Nanobody substitutions against a DUF1499 domain-containing protein

How can a nanobody cover a largely helical surface where small alanines and bulkier nonpolar side chains lie among charged and polar groups? It has to shield the nonpolar parts from water without leaving the polar ones short of partners. This is the problem posed by the target, a DUF1499 domain-containing protein from a Nitrospirales bacterium, of which the sequence below may be one domain. Nothing here is measured in a laboratory: all structures and all effects on binding are a model's predictions.

Target sequence: MKAKTSFHDALPPCPDRPNCVSSQATDSSHFIEPIQFPGSPADAWAVLKFALQSLPRTRVIEESGWYLRAEVKSRVFGFIDDVEFLLDVQKGVIHVRSASRIGYGDLGVNRNRIEHVRKMFR

Starting nanobody sequence: QVQLQESGGGLVQAGGSLRLSCAASGSTSGIILMGWYRQAPGKQRELVAAILRSGHTIYANSVKGRFTISRDNAANTVYLQMNSLKPEDTAVYYCNVAVLLSEPTLKDYWGQGTQVTVSS

Folding the sequences together gives this model.
């Protein structure tokens, strides 16, 4: 089943490959903690958008409500990772998904990307 | 509507310092993020630094440790202290504020820009 964009309450599931992390995954191999943030949802959203613009080769391609999707290109071969964010106002967290479009593994790139973004909120 | 008044640009020798200021006026109650962007000739506009009402700051890697952003919430004014300036910091610097219209919608307002020129 194809996941839908942000006006819904979930991010797409990870494929059965070790090149995806998600804060909504139920299995430990794909799981990553959602982003905790101080202050209001609006403050967190502004910080998120600023953080994404500080990442190399990253372009926001969709934003609707509390949902945001960006594409990240690798420097050498132009491979694309999708990075998605969904802010849950009730729980006060930003759910995340970072996944490579092709290939089998990612050498930890998707997890490291999310951890880099998390640091902007501390 | 928010109006921005920038000041503090100019010509300075490498290693020198400048302090930029930007005062916001008008409908300022919704301002949540204030910051600075810059654009050098032939390059894309890039983020330099931003600061929330709470005092939380974010810096581009290229300026971290040399530039300090601060804000006076009562005066709706943001400052950029630029130390250890290098020729590659030469650019037009733009003040930017993000105003919360309705959650989660943000609107950006921009200053006219102020030139910073760092001679070698």
């Amino acid at each position: 089943m194809k996941a839908k964009t942000s006006f819904h309450d979930a991010l797409p599931p990870c494929p059965d490959r070790p090149n995806c992390v998600s804060s909504q995954a139920t299995d430990s191999s794909h799981f990553i903690e959602p982003i905790q943030f101080p202050g209001s949802p609006a403050d967190a959203w502004a910080v998120l958008k600023f953080a994404l613009q500080s990442l190399p080769r990253t372009r926001v391609i969709e934003e609707s409500g509390w949902y945001l999707r960006a594409e990240v290109k690798s420097r050498v071969f132009g491979f694309i990772d999708d990075v998605e964010f969904l802010l849950d106002v009730q729980k006060g967290v930003i759910h995340v998904r970072s996944a490579s479009r092709i290939g089998y593994g990612d050498l930890g790139v998707n997890r490291n990307r999310i951890e880099h973004v998390r640091k902007m909120f501390r | 509507q928010v109006q921005l008044q920038e000041s503090g640009g100019g010509l300075v020798q490498a290693g020198g310092s400048l302090r930029l200021s930007c005062a916001a006026s008008g409908s300022t109650s919704g301002i949540i993020l204030m910051g600075w962007y810059r654009q050098a000739p032939g390059k894309q506009r890039e983020l330099v630094a931003a600061i929330l009402r709470s005092g939380h700051t974010i810096y581009a890697n290229s300026v971290k440790g040399r530039f300090t952003i601060s804000r006076d919430n009562a005066a709706n004014t943001v400052y950029l202290q630029m130390n250890s300036l290098k020729p590659e910091d030469t650019a037009v610097y733009y003040c930017n504020v993000a105003v919360l219209l309705s959650e989660p919608t943000l609107k950006d307002y921009w200053g006219q820009g102020t030139q910073v020129t760092v001679s070698s």

Residues are numbered sequentially along each chain, without an antibody numbering scheme. Each mutant carries one substitution in the nanobody and is compared with the running best, which at first is the starting design.

Mutant 1. What does P104->A do in the nanobody's CDR3 loop? Result: It is predicted to be very harmful. The original proline rests against G65 and W66 in a target loop, whereas the alanine mutant cannot be placed on the target with confidence. Proline both restricts the backbone and offers a ring that can lie against tryptophan, so either property may matter. The starting design remains the running best.

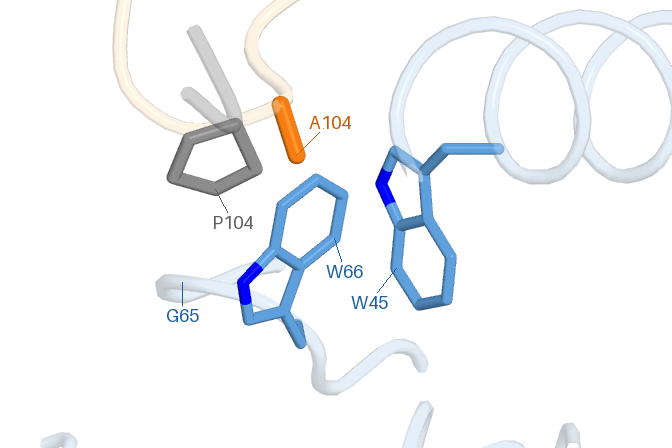
P104->A near target W45, G65 and W66, with the old side chain in gray, the new one in orange and the target's residues in blue. In every panel, a dashed line is a polar contact in that particular model; the text follows the consensus of the predictions, so the two can differ.

Mutant 2. How does I32->F, in CDR1, affect the design? Result: The prediction is that it does great harm. Isoleucine lies against the target's helical A42 and A46, and with phenylalanine no reliable bound arrangement emerges. Alanines let a partner come close to a helix, which may leave too little room for an aromatic ring. I32 stays.

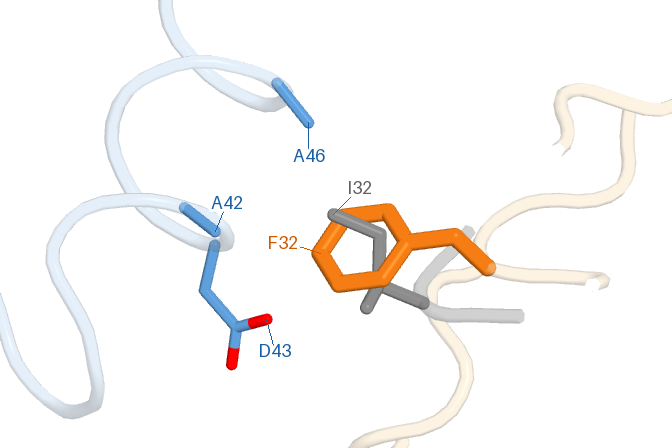
I32->F beside target A42, D43 and A46.

Mutant 3. What follows from H56->R in CDR2? Result: This substitution is predicted to be helpful. Histidine hydrogen-bonds to the backbone of target M120 and leans on R122. Arginine bonds to the backbone of both and also lies against target P38. Its length and hydrogen-bond donors probably suit the exposed carbonyls where the target's helix ends. Elsewhere, nanobody L33 and Q44 gain contact with target V47 and P56 respectively, while nanobody L52 leaves target D43. This mutant becomes the running best.

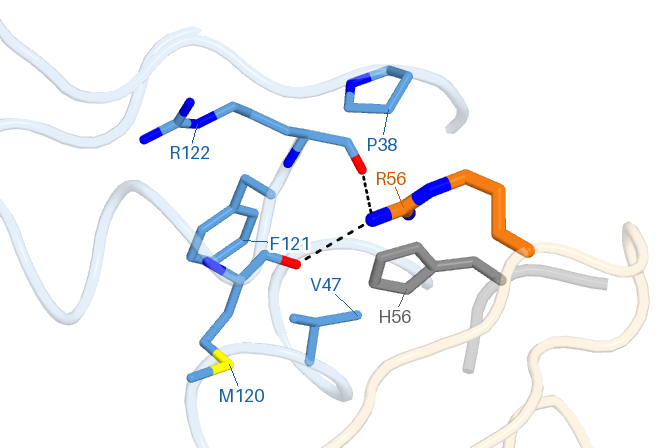
H56->R with target P38, V47, M120, F121 and R122.

Mutant 4. In CDR1, what is the effect of I32->V? Result: Harm is predicted. Valine is one carbon smaller than isoleucine and only grazes target D43 and A46, where isoleucine sits firmly on A42 and A46. Nanobody Q44 also loses its contact with target P56. Together with the phenylalanine mutant, this suggests a space closely matched to isoleucine, which is kept.

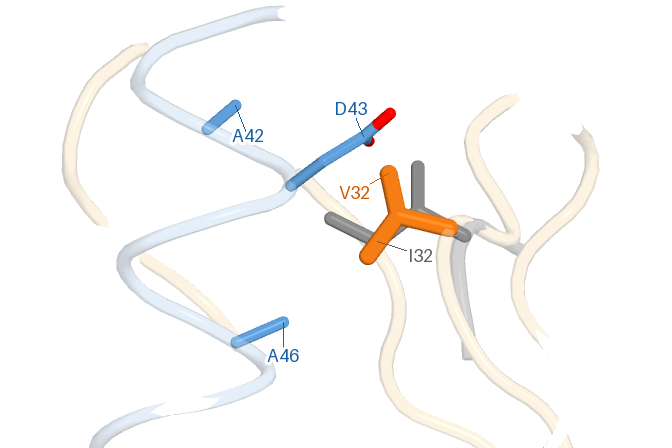
I32->V beside target A42, D43 and A46.

Mutant 5. How does the design fare with G35->N at the end of CDR1? Result: The substitution is predicted to be severely harmful. Both glycine and asparagine merely brush target F50, so the visible changes lie elsewhere. Nanobody R56 gains contact with target F121, but nanobody L33 leaves target V47, Q44 leaves target P56, and Y37 loses its hydrogen bond to the target's F50 backbone. A polar side chain where there was none may unsettle the fit around the F50 ring. G35 is retained.

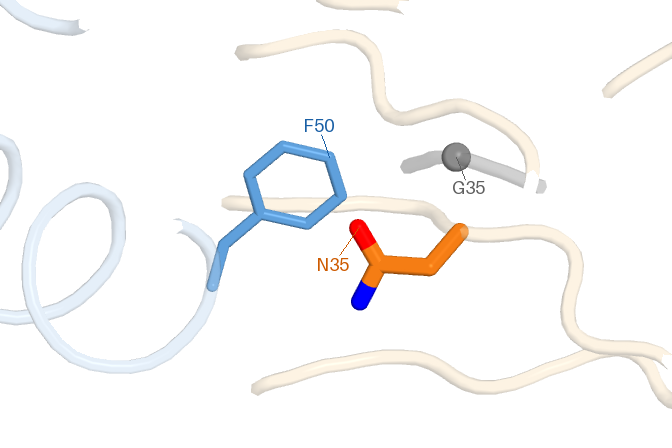
G35->N next to target F50.

Mutant 6. What happens with I32->A in CDR1? Result: It is predicted to be highly harmful. In place of isoleucine's contacts with target A42 and A46, there is no dependable model of the complex. The decline from isoleucine through valine to alanine suggests that this position must fill a space, while phenylalanine suggests a limit on size or shape. The running best is unchanged.

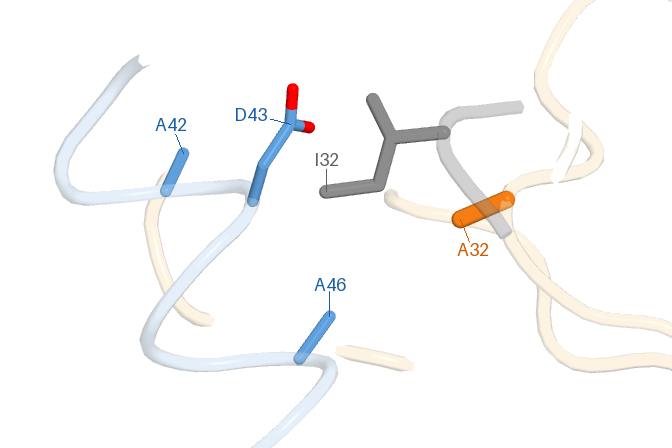
I32->A beside target A42, D43 and A46.

Mutant 7. Does L100->I in CDR3 make a difference? Result: This exchange is predicted to be harmful. Leucine sits against target A42, but isoleucine hardly reaches it. The two are isomers, and isoleucine branches closer to the backbone, so the likely cause is the shape of the side chain. L100 stays.

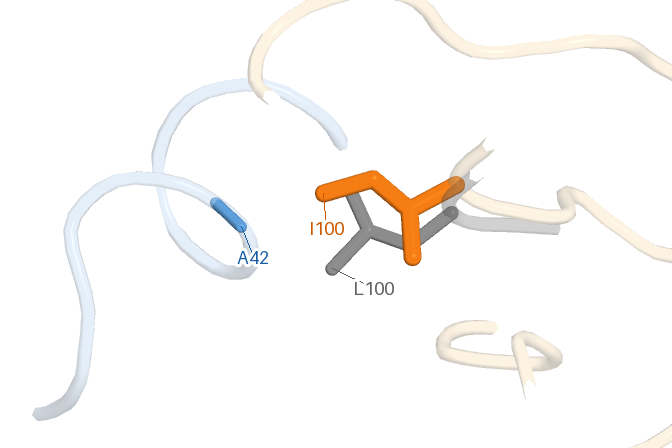
L100->I next to target A42.

Mutant 8. What comes of D108->N in CDR3? Result: The model predicts that it is helpful. Aspartate and asparagine both hydrogen-bond to target Q53, and the only added contact is a distant one, between nanobody R56 and target F121. A neutral amide may be easier to draw out of water than a carboxylate, although the contacts do not establish the cause. N108 joins R56 in the new running best.

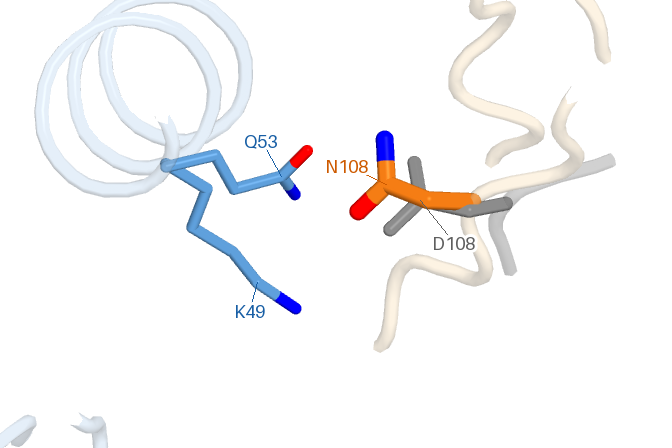
D108->N near target K49 and Q53.

Mutant 9. In CDR2, how does R56->W compare? Result: It is predicted to be harmful. Arginine touches target P38 and F121 and hydrogen-bonds to the backbone of M120, F121 and R122. Tryptophan keeps P38 and F121 and spreads over target D43, A44 and V47, while nanobody L52 regains D43, but the backbone bonds disappear. Broader packing apparently cannot make up for them, and R56 is kept.

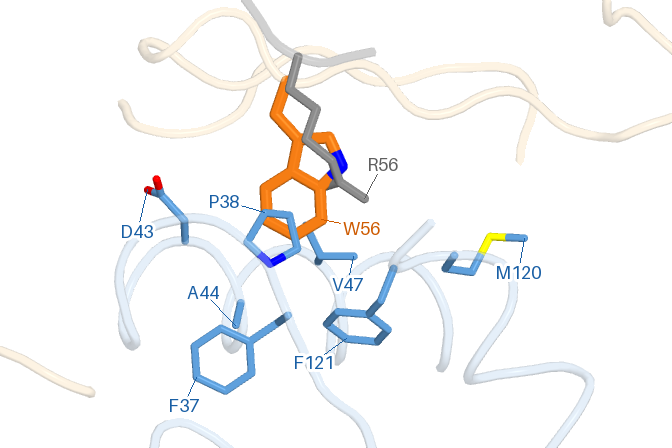
R56->W among target F37, P38, D43, A44, V47, M120 and F121.

Mutant 10. What is the outcome of R53->L in CDR2? Result: The substitution is predicted to be harmless, with no clear gain either. Arginine forms a salt bridge with target D43, whereas leucine makes no lasting contact with the target. Salt bridges exposed to water often contribute little, because water serves both charges nearly as well, and that may be the case here. The running best keeps R53.

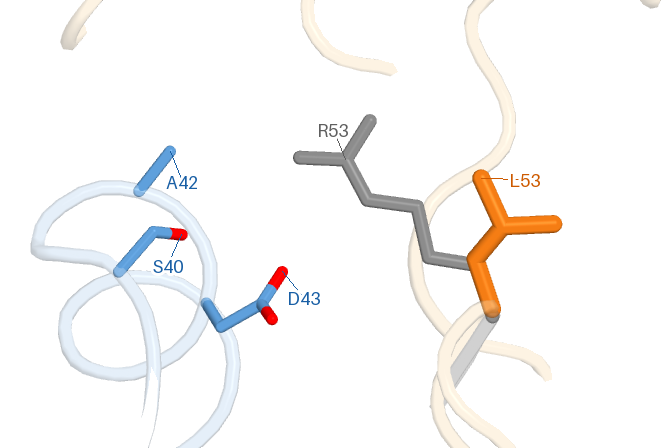
R53->L near target S40, A42 and D43.

Mutant 11. How does A50->S in CDR2 turn out? Result: It is predicted to be strongly harmful. Nanobody position 50 lies against target F50 as either alanine or serine, so the contacts alone do not explain the loss. One plausible reason is that serine's hydroxyl gives up water beside a nonpolar ring without finding a good hydrogen-bond partner. The alanine remains.

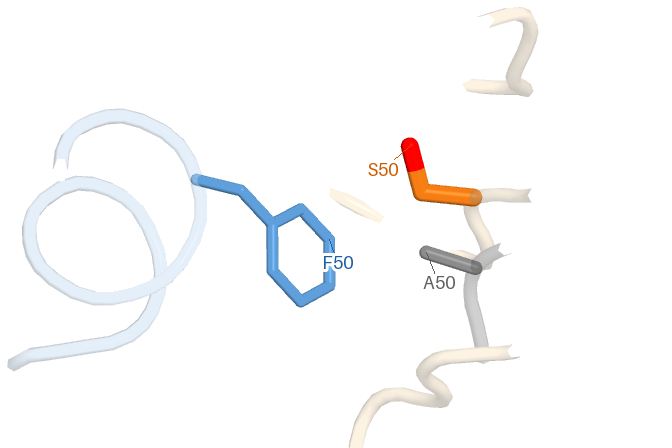
Nanobody A50->S against target F50.

Mutant 12. What does R56->V do in CDR2? Result: The predicted effect is harmful. Valine holds no consistent contact with the target, giving up arginine's packing with P38 and F121 and its backbone bonds from M120 to R122. The salt bridge between nanobody R53 and target D43 goes too. Across histidine, arginine, tryptophan and valine, the best explanation is that this position benefits from both reach and hydrogen bonding. R56 stays.

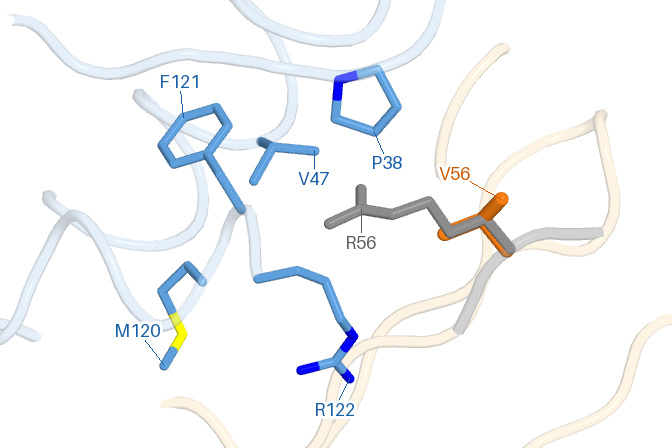
R56->V with target P38, V47, M120, F121 and R122.

Mutant 13. What changes with N108->H in CDR3? Result: It is predicted to be harmless, leaving the design about level. Asparagine's hydrogen bond to target Q53 gives way to glancing contact with K49 and Q53, so that bond seems dispensable. Histidine is usually uncharged, like asparagine, which fits the idea that shedding aspartate's charge is what counts here. N108 is retained.

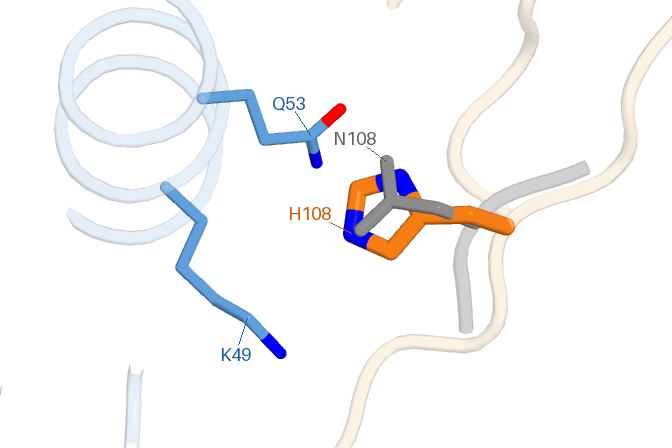
N108->H near target K49 and Q53.

Mutant 14. How does I58->L in CDR2 affect the design? Result: The prediction is that it is harmful. Isoleucine rests on target V47, and leucine keeps that contact while adding target M120, so lost contacts are not the explanation. Isoleucine's branching may better suit the local backbone or the fit against V47. I58 stays.

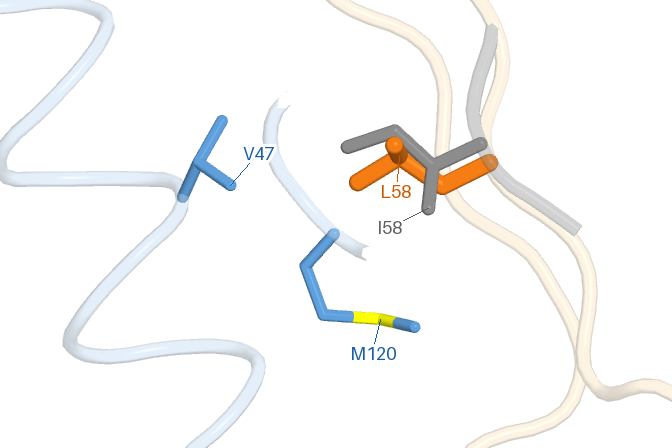
I58->L beside target V47 and M120.

Mutant 15. What is the effect of A98->F in CDR3? Result: It is predicted to be very helpful. Alanine scarcely touches target A46, while phenylalanine settles against K49, F50 and Q53 along the target helix. The ring probably fills vacant space, meeting the aromatic F50 and the carbon-rich stems of lysine and glutamine. This mutant becomes the running best.

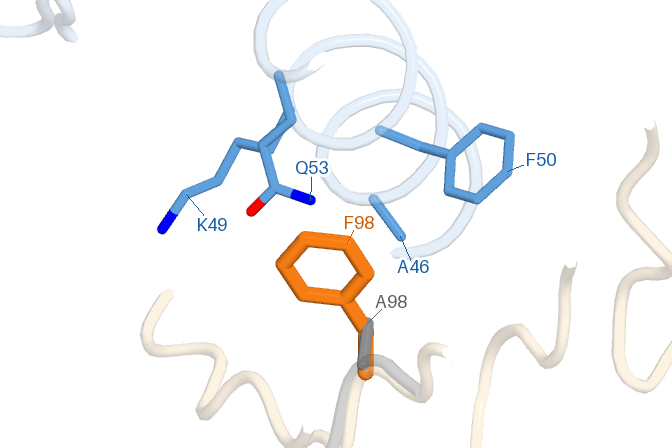
A98->F with target A46, K49, F50 and Q53.

The best design overall carries H56->R, D108->N and A98->F. It is predicted to be far better than the starting design, and its interface is modelled with confidence.

Final nanobody sequence: QVQLQESGGGLVQAGGSLRLSCAASGSTSGIILMGWYRQAPGKQRELVAAILRSGRTIYANSVKGRFTISRDNAANTVYLQMNSLKPEDTAVYYCNVFVLLSEPTLKNYWGQGTQVTVSS

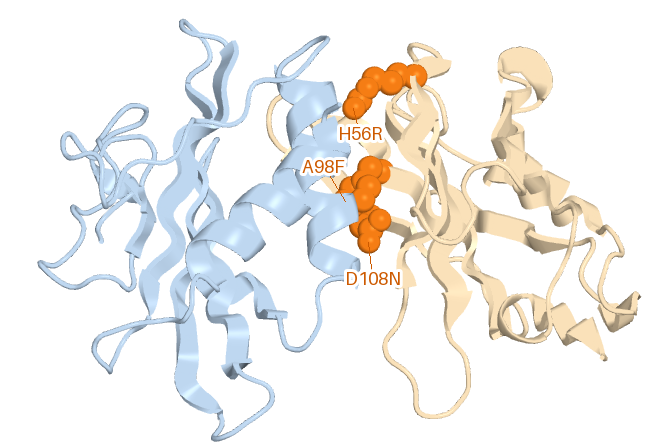
The whole final complex, with the target in pale blue, the nanobody in pale orange and the side chains that differ from the start as orange spheres.

What does this target want from a binder? The predictions favor closely fitted nonpolar side chains along its helix: nanobody I32 at target A46, L100 at A42, I58 at V47, and the large ring of F98 across K49, F50 and Q53. Beside target F50, they favor keeping nanobody G35 and A50 small and free of polar side chains. Nanobody L33, Y37, L47, L52 and L106 also line this helix in the model, though none is varied here.

Toward the edges, the predictions favor P104 against the target's G65 and W66, a long hydrogen-bond donor such as R56 for the target backbone from M120 to R122, and an uncharged polar residue at nanobody position 108. The salt bridge from nanobody R53 appears optional. The changes to avoid are shrinking I32 or making it aromatic, putting alanine in place of P104, exchanging leucine and isoleucine at 58 or 100, adding polar groups at 35 or 50, and trading the backbone hydrogen bonds of R56 for nonpolar packing.